The target is the SPbeta prophage-derived protein NrdI from Bacillus subtilis.

Target sequence: MTYESKTGNVKRFVKALQQEFDVEAIEITDDTIINQEFIHITYTIGFGEVPERTLSFINKNKNKIRGVAVSGNKVWGDNYGLAGDKLSAKFHTPLLLKFELSGTKQDLQKIIQEVQLIDKHNTKLDQAQ

Starting nanobody, numbered sequentially along the chain: QVQLQESGGGLVQPGGSLRLSCAASGFTSKVGTMSWVRQAPGEGREWVSDIGLVGGRTFYADSVKGRFTIARDNVKNTLYLLMDSLKSDDTAVYYCARRGSSLLKGSSGEYDHWGQGTQVTVSS

In silico complex, binder last:
Amino acid sequence: MTYESKTGNVKRFVKALQQEFDVEAIEITDDTIINQEFIHITYTIGFGEVPERTLSFINKNKNKIRGVAVSGNKVWGDNYGLAGDKLSAKFHTPLLLKFELSGTKQDLQKIIQEVQLIDKHNTKLDQAQ
Amino acid sequence: QVQLQESGGGLVQPGGSLRLSCAASGFTSKVGTMSWVRQAPGEGREWVSDIGLVGGRTFYADSVKGRFTIARDNVKNTLYLLMDSLKSDDTAVYYCARRGSSLLKGSSGEYDHWGQGTQVTVSS
Repeated sequence: MTYESKTGNVKRFVKALQQEFDVEAIEITDDTIINQEFIHITYTIGFGEVPERTLSFINKNKNKIRGVAVSGNKVWGDNYGLAGDKLSAKFHTPLLLKFELSGTKQDLQKIIQEVQLIDKHNTKLDQAQ
Repeated sequence: QVQLQESGGGLVQPGGSLRLSCAASGFTSKVGTMSWVRQAPGEGREWVSDIGLVGGRTFYADSVKGRFTIARDNVKNTLYLLMDSLKSDDTAVYYCARRGSSLLKGSSGEYDHWGQGTQVTVSS
């Protein structure tokens, strides 16, 4: 998985995922290119805007993205986690989770469960050979 | 190192029931999927059922839906397949297998661990 964090909320969420489930994660930079399928975790700016680094990264890697998750703050009302909805619509990729700030233990389990749904076995591969 | 060992296979009449077990040892990851896969003589491998390691969501092939139940005991690290209403077409070697996550751990997403299999024979 890849992520972008501004205030540390997403980074704390990802660190908790790594500690509980031993997952692999990369904090993106302006120059990050990824060679494998990935999910991306980001945050929401202001009134539901997508971070520029996240947008540029996904554009460069759009054929490999398989899902997004977003941190937000419910004080923004209808704009809560709207960056995730915008990314999902723009890149035709599932919105796996909206979580508040650094998330809960339940959020950690939920994102893993959502990823397992996308990793579902392709049963026709063994039969079609 | 991870090892998978199936048991509980045998000879059963049509309409009968069996419970397969898969003992897992050397568990290295908490993410991914456990599966039952079967192979009849001279045929390719056929996916039967999946269970996710987190949250335990289950999936079934259409050929076994409503007849088979996958379950997992996290304490004993054991996978089960409860097979009811068995038919002659269910005759196969049944394998327990594990699939990692390419999205979470950089694996290929293919089956990376297999048991040795257990024979199920449905015959009158």

All structures and outcomes here are computed predictions, with nothing measured by experiment.

What does tyrosine in place of the binder's Gly106 do? This CDR3 glycine only grazes the target's Glu24 and Gln36. Predicted affinity is lower, so the starting design remains the reference, the best so far. No reliable pose emerges; perhaps the loop needs glycine's flexibility.

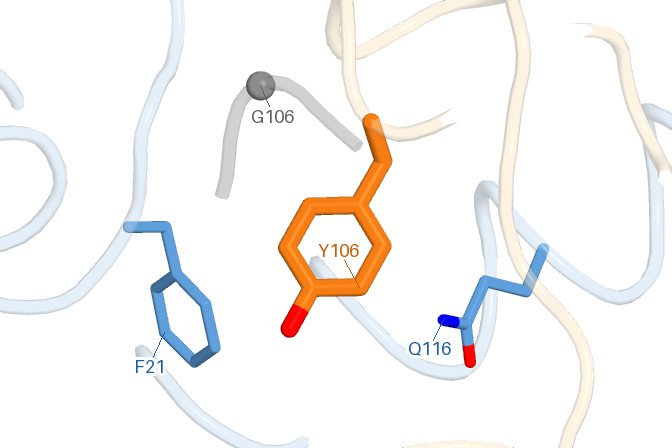
Tyrosine (orange) in place of Gly106 (gray), with target Phe21 and Gln116 (blue) and the old binder overlaid on the new pose. The close-ups each come from a single predicted structure, whose polar contacts are dashed; the text counts only contacts that most of the models share.

How about glutamine in place of Arg99? This CDR3 arginine hydrogen-bonds to the backbone of target Asp119 and rests against target Lys120. Predicted affinity is much lower. The binder cannot be placed with confidence, possibly because glutamine lacks the reach or charge needed here.

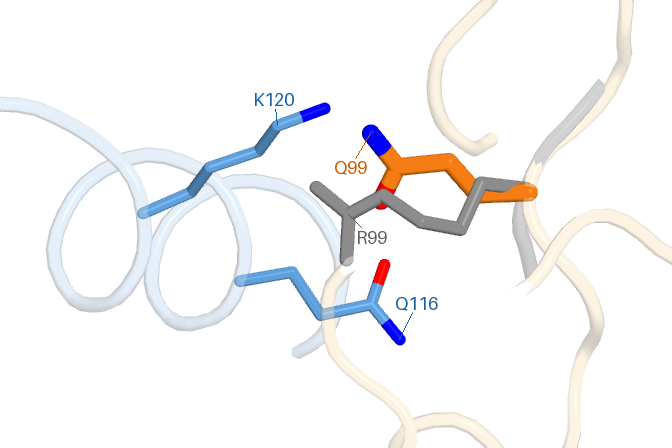
Glutamine in place of Arg99, overlaid, with target Gln116 and Lys120.

What happens with glutamate in place of Gly55, a CDR2 residue that brushes target Gln113? The variant is expected to be a far weaker binder. Its pose is uncertain, but a charged side chain may fit this loop poorly.

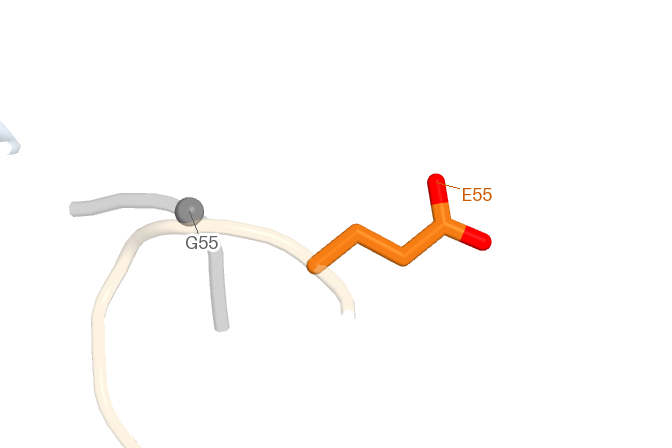
Glutamate in place of Gly55, with the old binder overlaid.

And glutamine in place of Leu53, whose backbone in CDR2 hydrogen-bonds to target Gln116? Predicted affinity is lower, and there is no dependable structure to explain why.

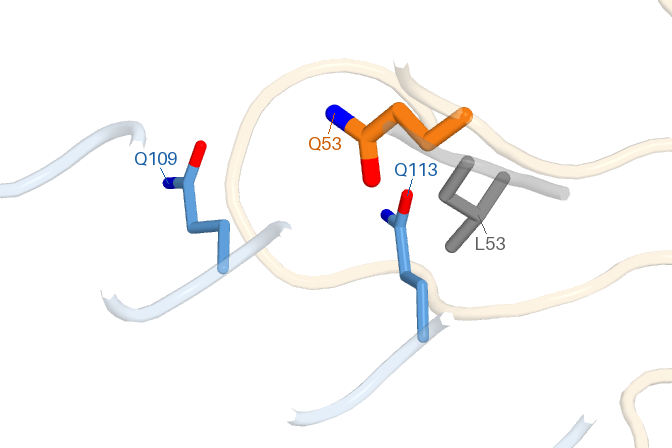
Glutamine in place of Leu53, overlaid, with target Gln109 and Gln113.

What about glutamine in place of Phe59? This CDR2 ring lies against Leu117 and Lys120 on a target helix. Predicted affinity is higher, making this the reference. Glutamine gives up Leu117 but both touches and hydrogen-bonds to Lys120, while the backbone of binder Ser102 gains a bond to target Asp119. These polar contacts may explain the gain.

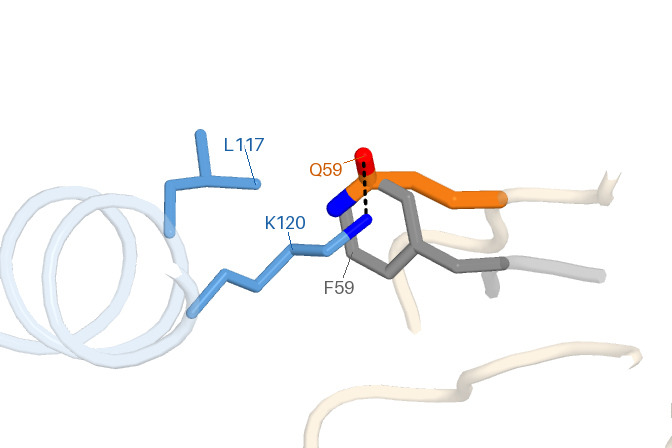
Glutamine in place of Phe59, with target Leu117 and Lys120.

How does proline in place of Ser102 fare? This CDR3 serine now hydrogen-bonds to target Asp119 through both backbone and side chain. Predicted affinity is far lower, and no convincing pose appears. Proline has neither a hydroxyl nor a backbone NH, so it probably disrupts bonding that this reference relies on.

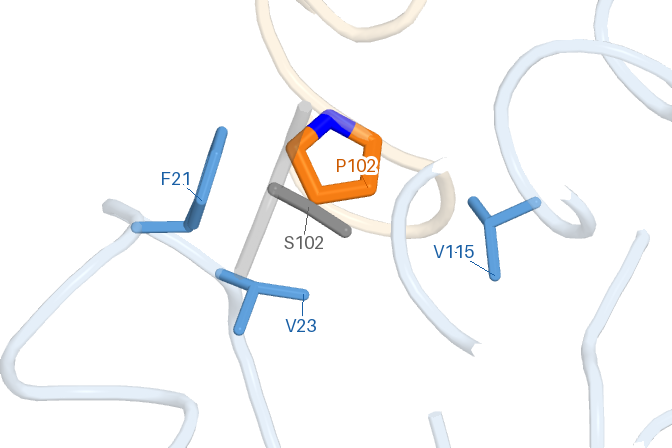
Proline in place of Ser102, overlaid, with target Phe21, Val23 and Val115.

What comes of threonine in place of Lys105, a CDR3 residue resting on target Glu24? Predicted affinity is about the same, and the reference stays. Threonine only skims target Asp22 and Glu24. As the pose shifts, binder Glu43 gains a salt bridge to target Lys124 while packing on target Lys120 is lost, apparently an even trade.

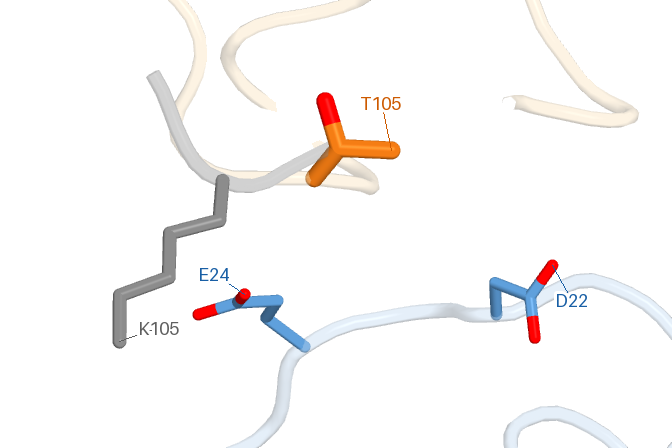
Threonine in place of Lys105, with target Asp22 and Glu24.

And arginine in place of Lys105, at that same contact with target Glu24? Predicted affinity again holds level, so lysine stays. The pose shifts, and arginine forms a salt bridge with target Asp22 and a hydrogen bond to its backbone. Binder Arg57 approaches the like-charged target Lys110, which may offset those gains.

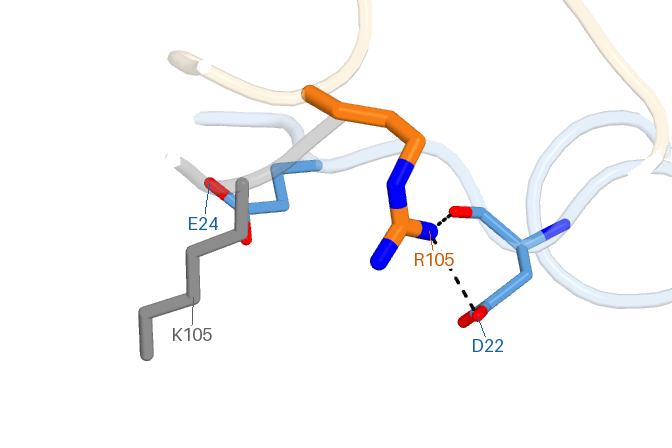
Arginine in place of Lys105, with target Asp22 and Glu24.

What if one round combines leucine in place of Gly52, phenylalanine in place of Gln59 and threonine in place of Lys105? On the target, the old residues respectively graze Gln116, hydrogen-bond to Lys120 and lean on Glu24. This design is expected to be a stronger binder, and all three changes carry forward. In CDR2, Leu52 covers target Gln116 and Leu117 and the restored Phe59 covers target Leu117 and Lys120, while Thr105 in CDR3 makes little contact. Broader nonpolar packing along the helix is a plausible reason, though no single change can be credited.

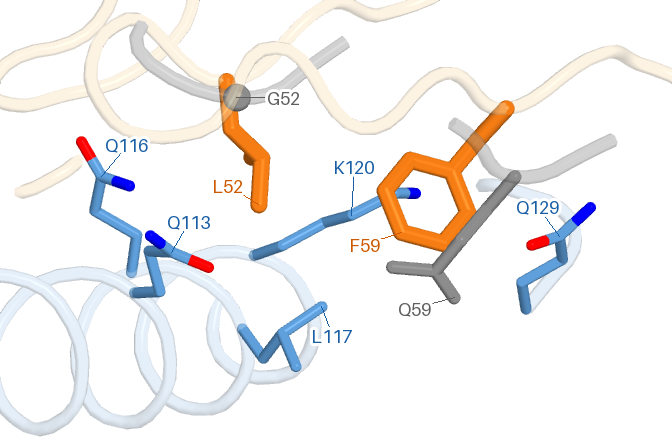
Phenylalanine in place of Gln59 and leucine in place of Gly52, with target Gln116, Leu117 and Lys120.

What about asparagine in place of Leu52, lysine in place of Leu103 and glutamine in place of Gly106? Leu52 lies on target Gln116 and Leu117, and Gly106 skims target Glu24 and Gln36. Leu103, in CDR3, nestles among target residues including Phe38, Ile39, Arg66, Val115 and Ile118. Predicted affinity is much lower, with no trustworthy pose. Putting a charge into that largely hydrophobic pocket is a likely cost, but the changes cannot be separated.

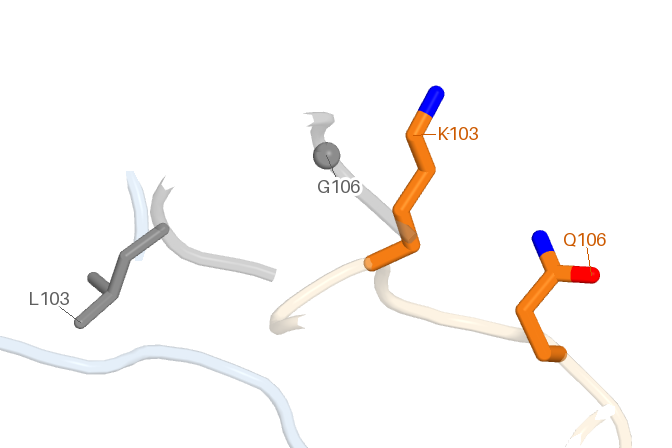
Lysine in place of Leu103 and glutamine in place of Gly106, with the old binder overlaid.

How does threonine in place of Leu53 do, now that the leucine hardly reaches target Gln116? A weaker binder is expected. Threonine hydrogen-bonds to Gln116 through backbone and side chain, but binder Gly32 loses its own bond to that residue, and binder Lys30 loses one to target Glu20. The losses may outweigh the gains.

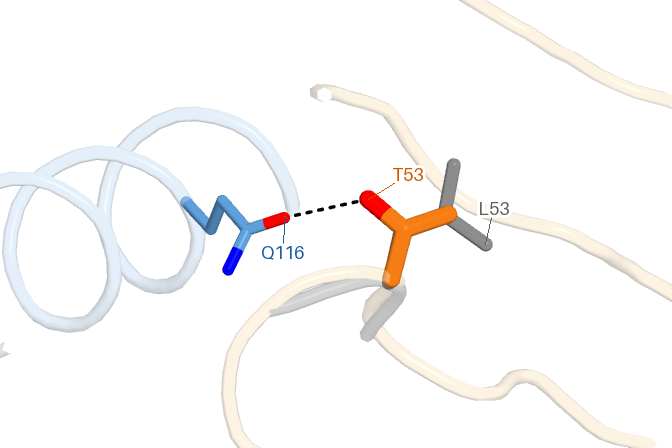
Threonine in place of Leu53, with target Gln116.

What follows from lysine in place of Arg99, which now rests on target Thr123? Predicted affinity is essentially unchanged, and arginine stays. Lysine keeps the same contact. Taken with the earlier glutamine result, this suggests that a long, positive side chain suits the position.

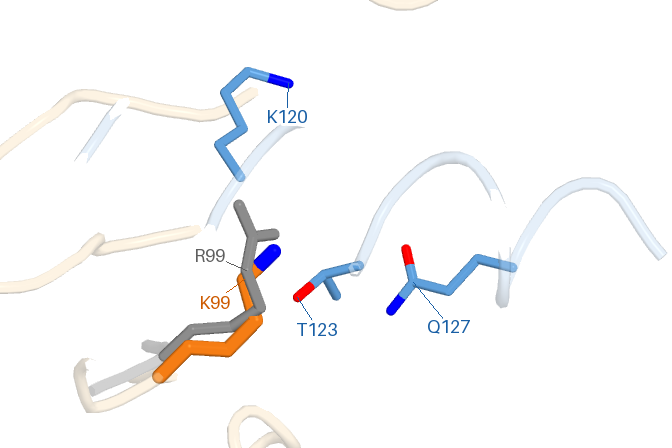
Lysine in place of Arg99, with target Lys120, Thr123 and Gln127.

What does proline in place of Ser102 do in the current reference? Here the serine hydrogen-bonds to target Asp119 through its side chain alone. Predicted affinity is higher, and proline joins the reference. Its ring sits against Asp119, and binder Tyr111 gains contact with target Ala128. With no backbone bond left to lose, proline may now usefully stiffen the loop: the same change can have opposite effects in different backgrounds.

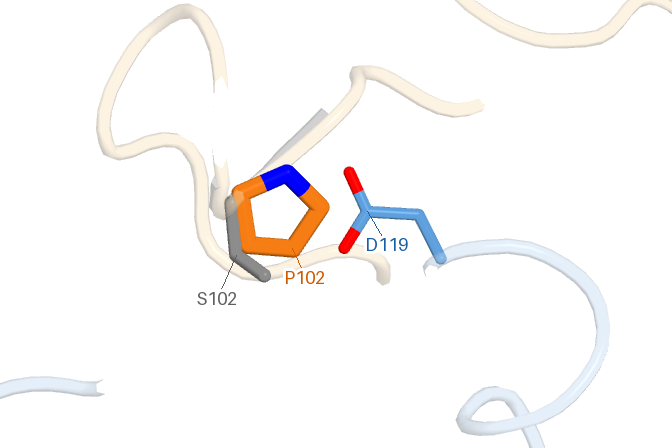
Proline in place of Ser102, with target Asp119.

And lysine in place of Arg57, a CDR2 residue just brushing target Leu117? Predicted affinity stays about level, and the reference stands. Lysine finds no lasting target contact, so this position seems peripheral.

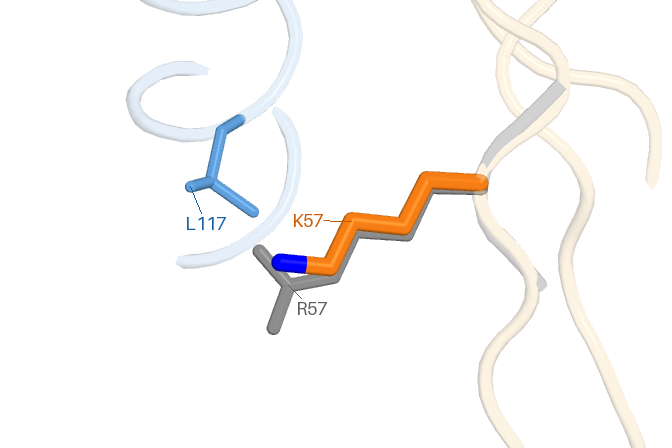
Lysine in place of Arg57, with target Leu117.

What happens with phenylalanine in place of Val31 in CDR1, phenylalanine in place of Arg57 and arginine in place of Pro102? On the target, the valine touches Phe21, the old arginine grazes Leu117 and the proline meets Asp119. Predicted affinity is far lower. Yet Phe31 adds target Val23, Phe57 lies on target Gln113 and Leu117, and Arg102 forms salt bridges with target Glu37 and Asp119. The cost may lie elsewhere, as binder Leu103 loses its backbone bond to Asp119 and binder Glu46 nears the like-charged target Asp126.

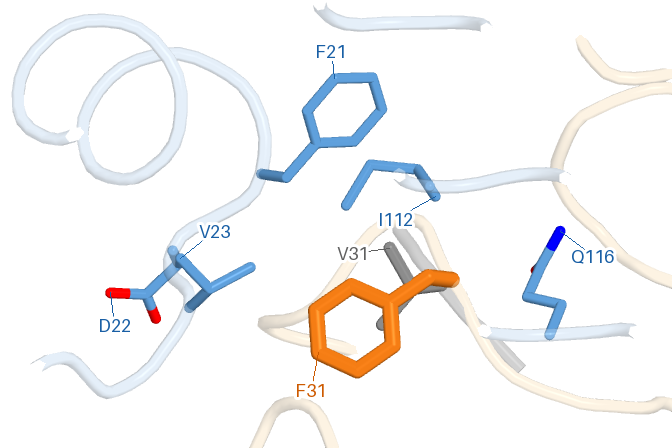
Phenylalanine in place of Val31, with target Phe21, Val23 and Ile112.

How about histidine in place of Gly32, alanine in place of Thr105 and histidine in place of Tyr111? The CDR1 glycine's backbone bonds to target Gln116, the threonine skims target Asp22 and Glu24, and the CDR3 tyrosine touches target Ala128. This is expected to be a much weaker binder. No clear pose results, so crowding near Gln116 is only a guess at the cause.

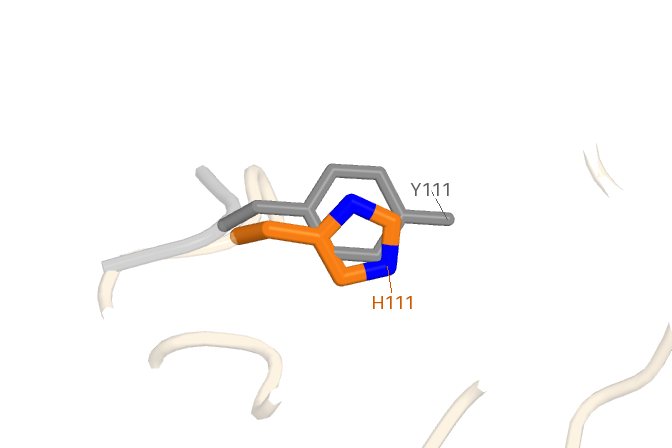
Histidine in place of Tyr111, with the old binder overlaid.

What comes of tryptophan in place of Val31, methionine in place of Val54 and glutamate in place of Gly109? Both valines touch target Phe21, and Val54 in CDR2 also meets target Ile112 and Gln116. The CDR3 glycine grazes target Thr123. Predicted affinity is much lower. Trp31 spreads onto target Val23 and Ile112, Met54 reaches target Gln109 and Gln113, and Glu109 finds no steady partner. Binder Leu52, Phe59 and Pro102 all lose helix contacts, suggesting that the added bulk disturbs the fit.

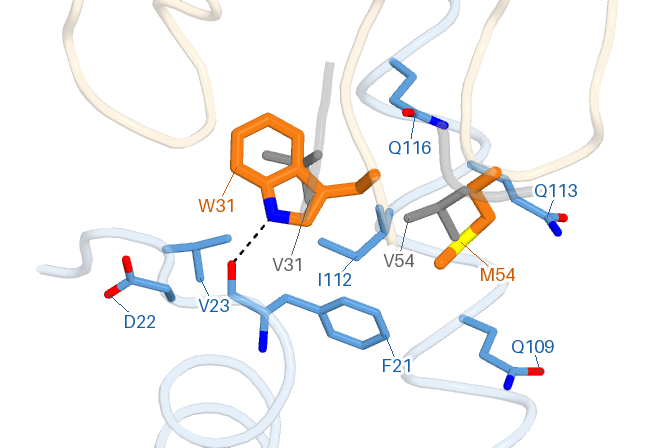
Methionine in place of Val54 and tryptophan in place of Val31, with target Phe21, Val23, Gln109 and Ile112.

What does phenylalanine in place of Leu104 do? This CDR3 leucine sits against target Met1, Ile112 and Val115, and its backbone pairs with that of target Glu24. Predicted affinity is lower. The ring keeps those contacts and adds target Val23 and Gln116, but binder Val54 loses its packing on Gln116 and binder Phe59 leaves target Leu117. The larger side chain may nudge CDR2 out of position.

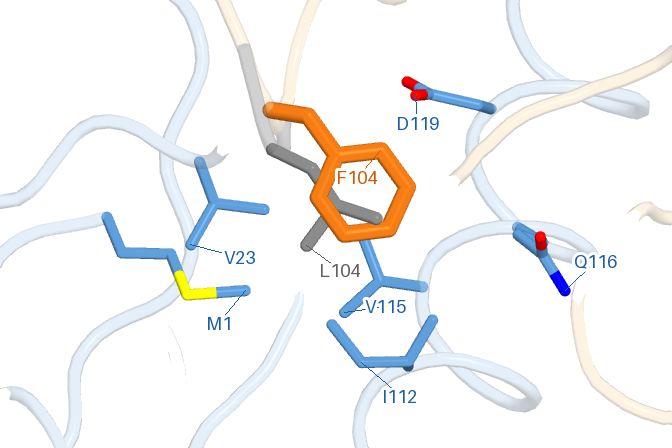
Phenylalanine in place of Leu104, with target Met1, Val23, Ile112, Val115 and Gln116.

The best design has leucine in place of Gly52, proline in place of Ser102 and threonine in place of Lys105. Its interface is modelled with confidence, and its predicted affinity is far higher than the starting nanobody's.

Final sequence: QVQLQESGGGLVQPGGSLRLSCAASGFTSKVGTMSWVRQAPGEGREWVSDILLVGGRTFYADSVKGRFTIARDNVKNTLYLLMDSLKSDDTAVYYCARRGSPLLTGSSGEYDHWGQGTQVTVSS

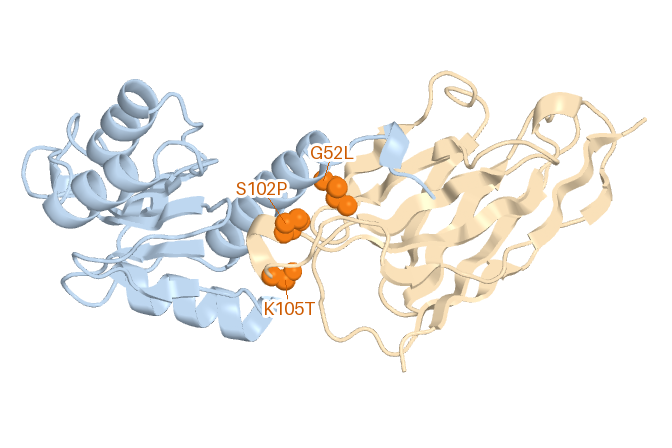
The final complex, with the target pale blue, the binder pale orange and side chains that differ from the start as orange spheres.

Against this target, the predictions favor moderately sized hydrophobic side chains. In CDR3, Leu103 fills the pocket around target Phe38, Ile39, Val115 and Ile118, and Leu104 covers target Ile112 and Val115. Binder Val31 and Val54 meet target Phe21, while binder Leu52 and Phe59 together line the target helix from Gln116 to Lys120.

The favored polar contacts are backbone bonds from binder Gly32 and Val54 to target Gln116, bonds from binder Ser101 and the Leu103 backbone to target Asp119, and a salt bridge from binder Asp50 to target Lys120. Binder position 99 prefers a long, positive side chain, 105 is tolerant, and 102 appears to suit proline only when no backbone bond is at stake.

The predictions discourage replacing the binder's Gly55 or Gly106 with larger residues, making Leu53 polar or enlarging Leu104. Charge at 103 and bulk at 31, 32 or 54 also look risky, though they are tested only in combination. A change that adds contacts locally can still lower predicted affinity if it loosens the rest of the interface.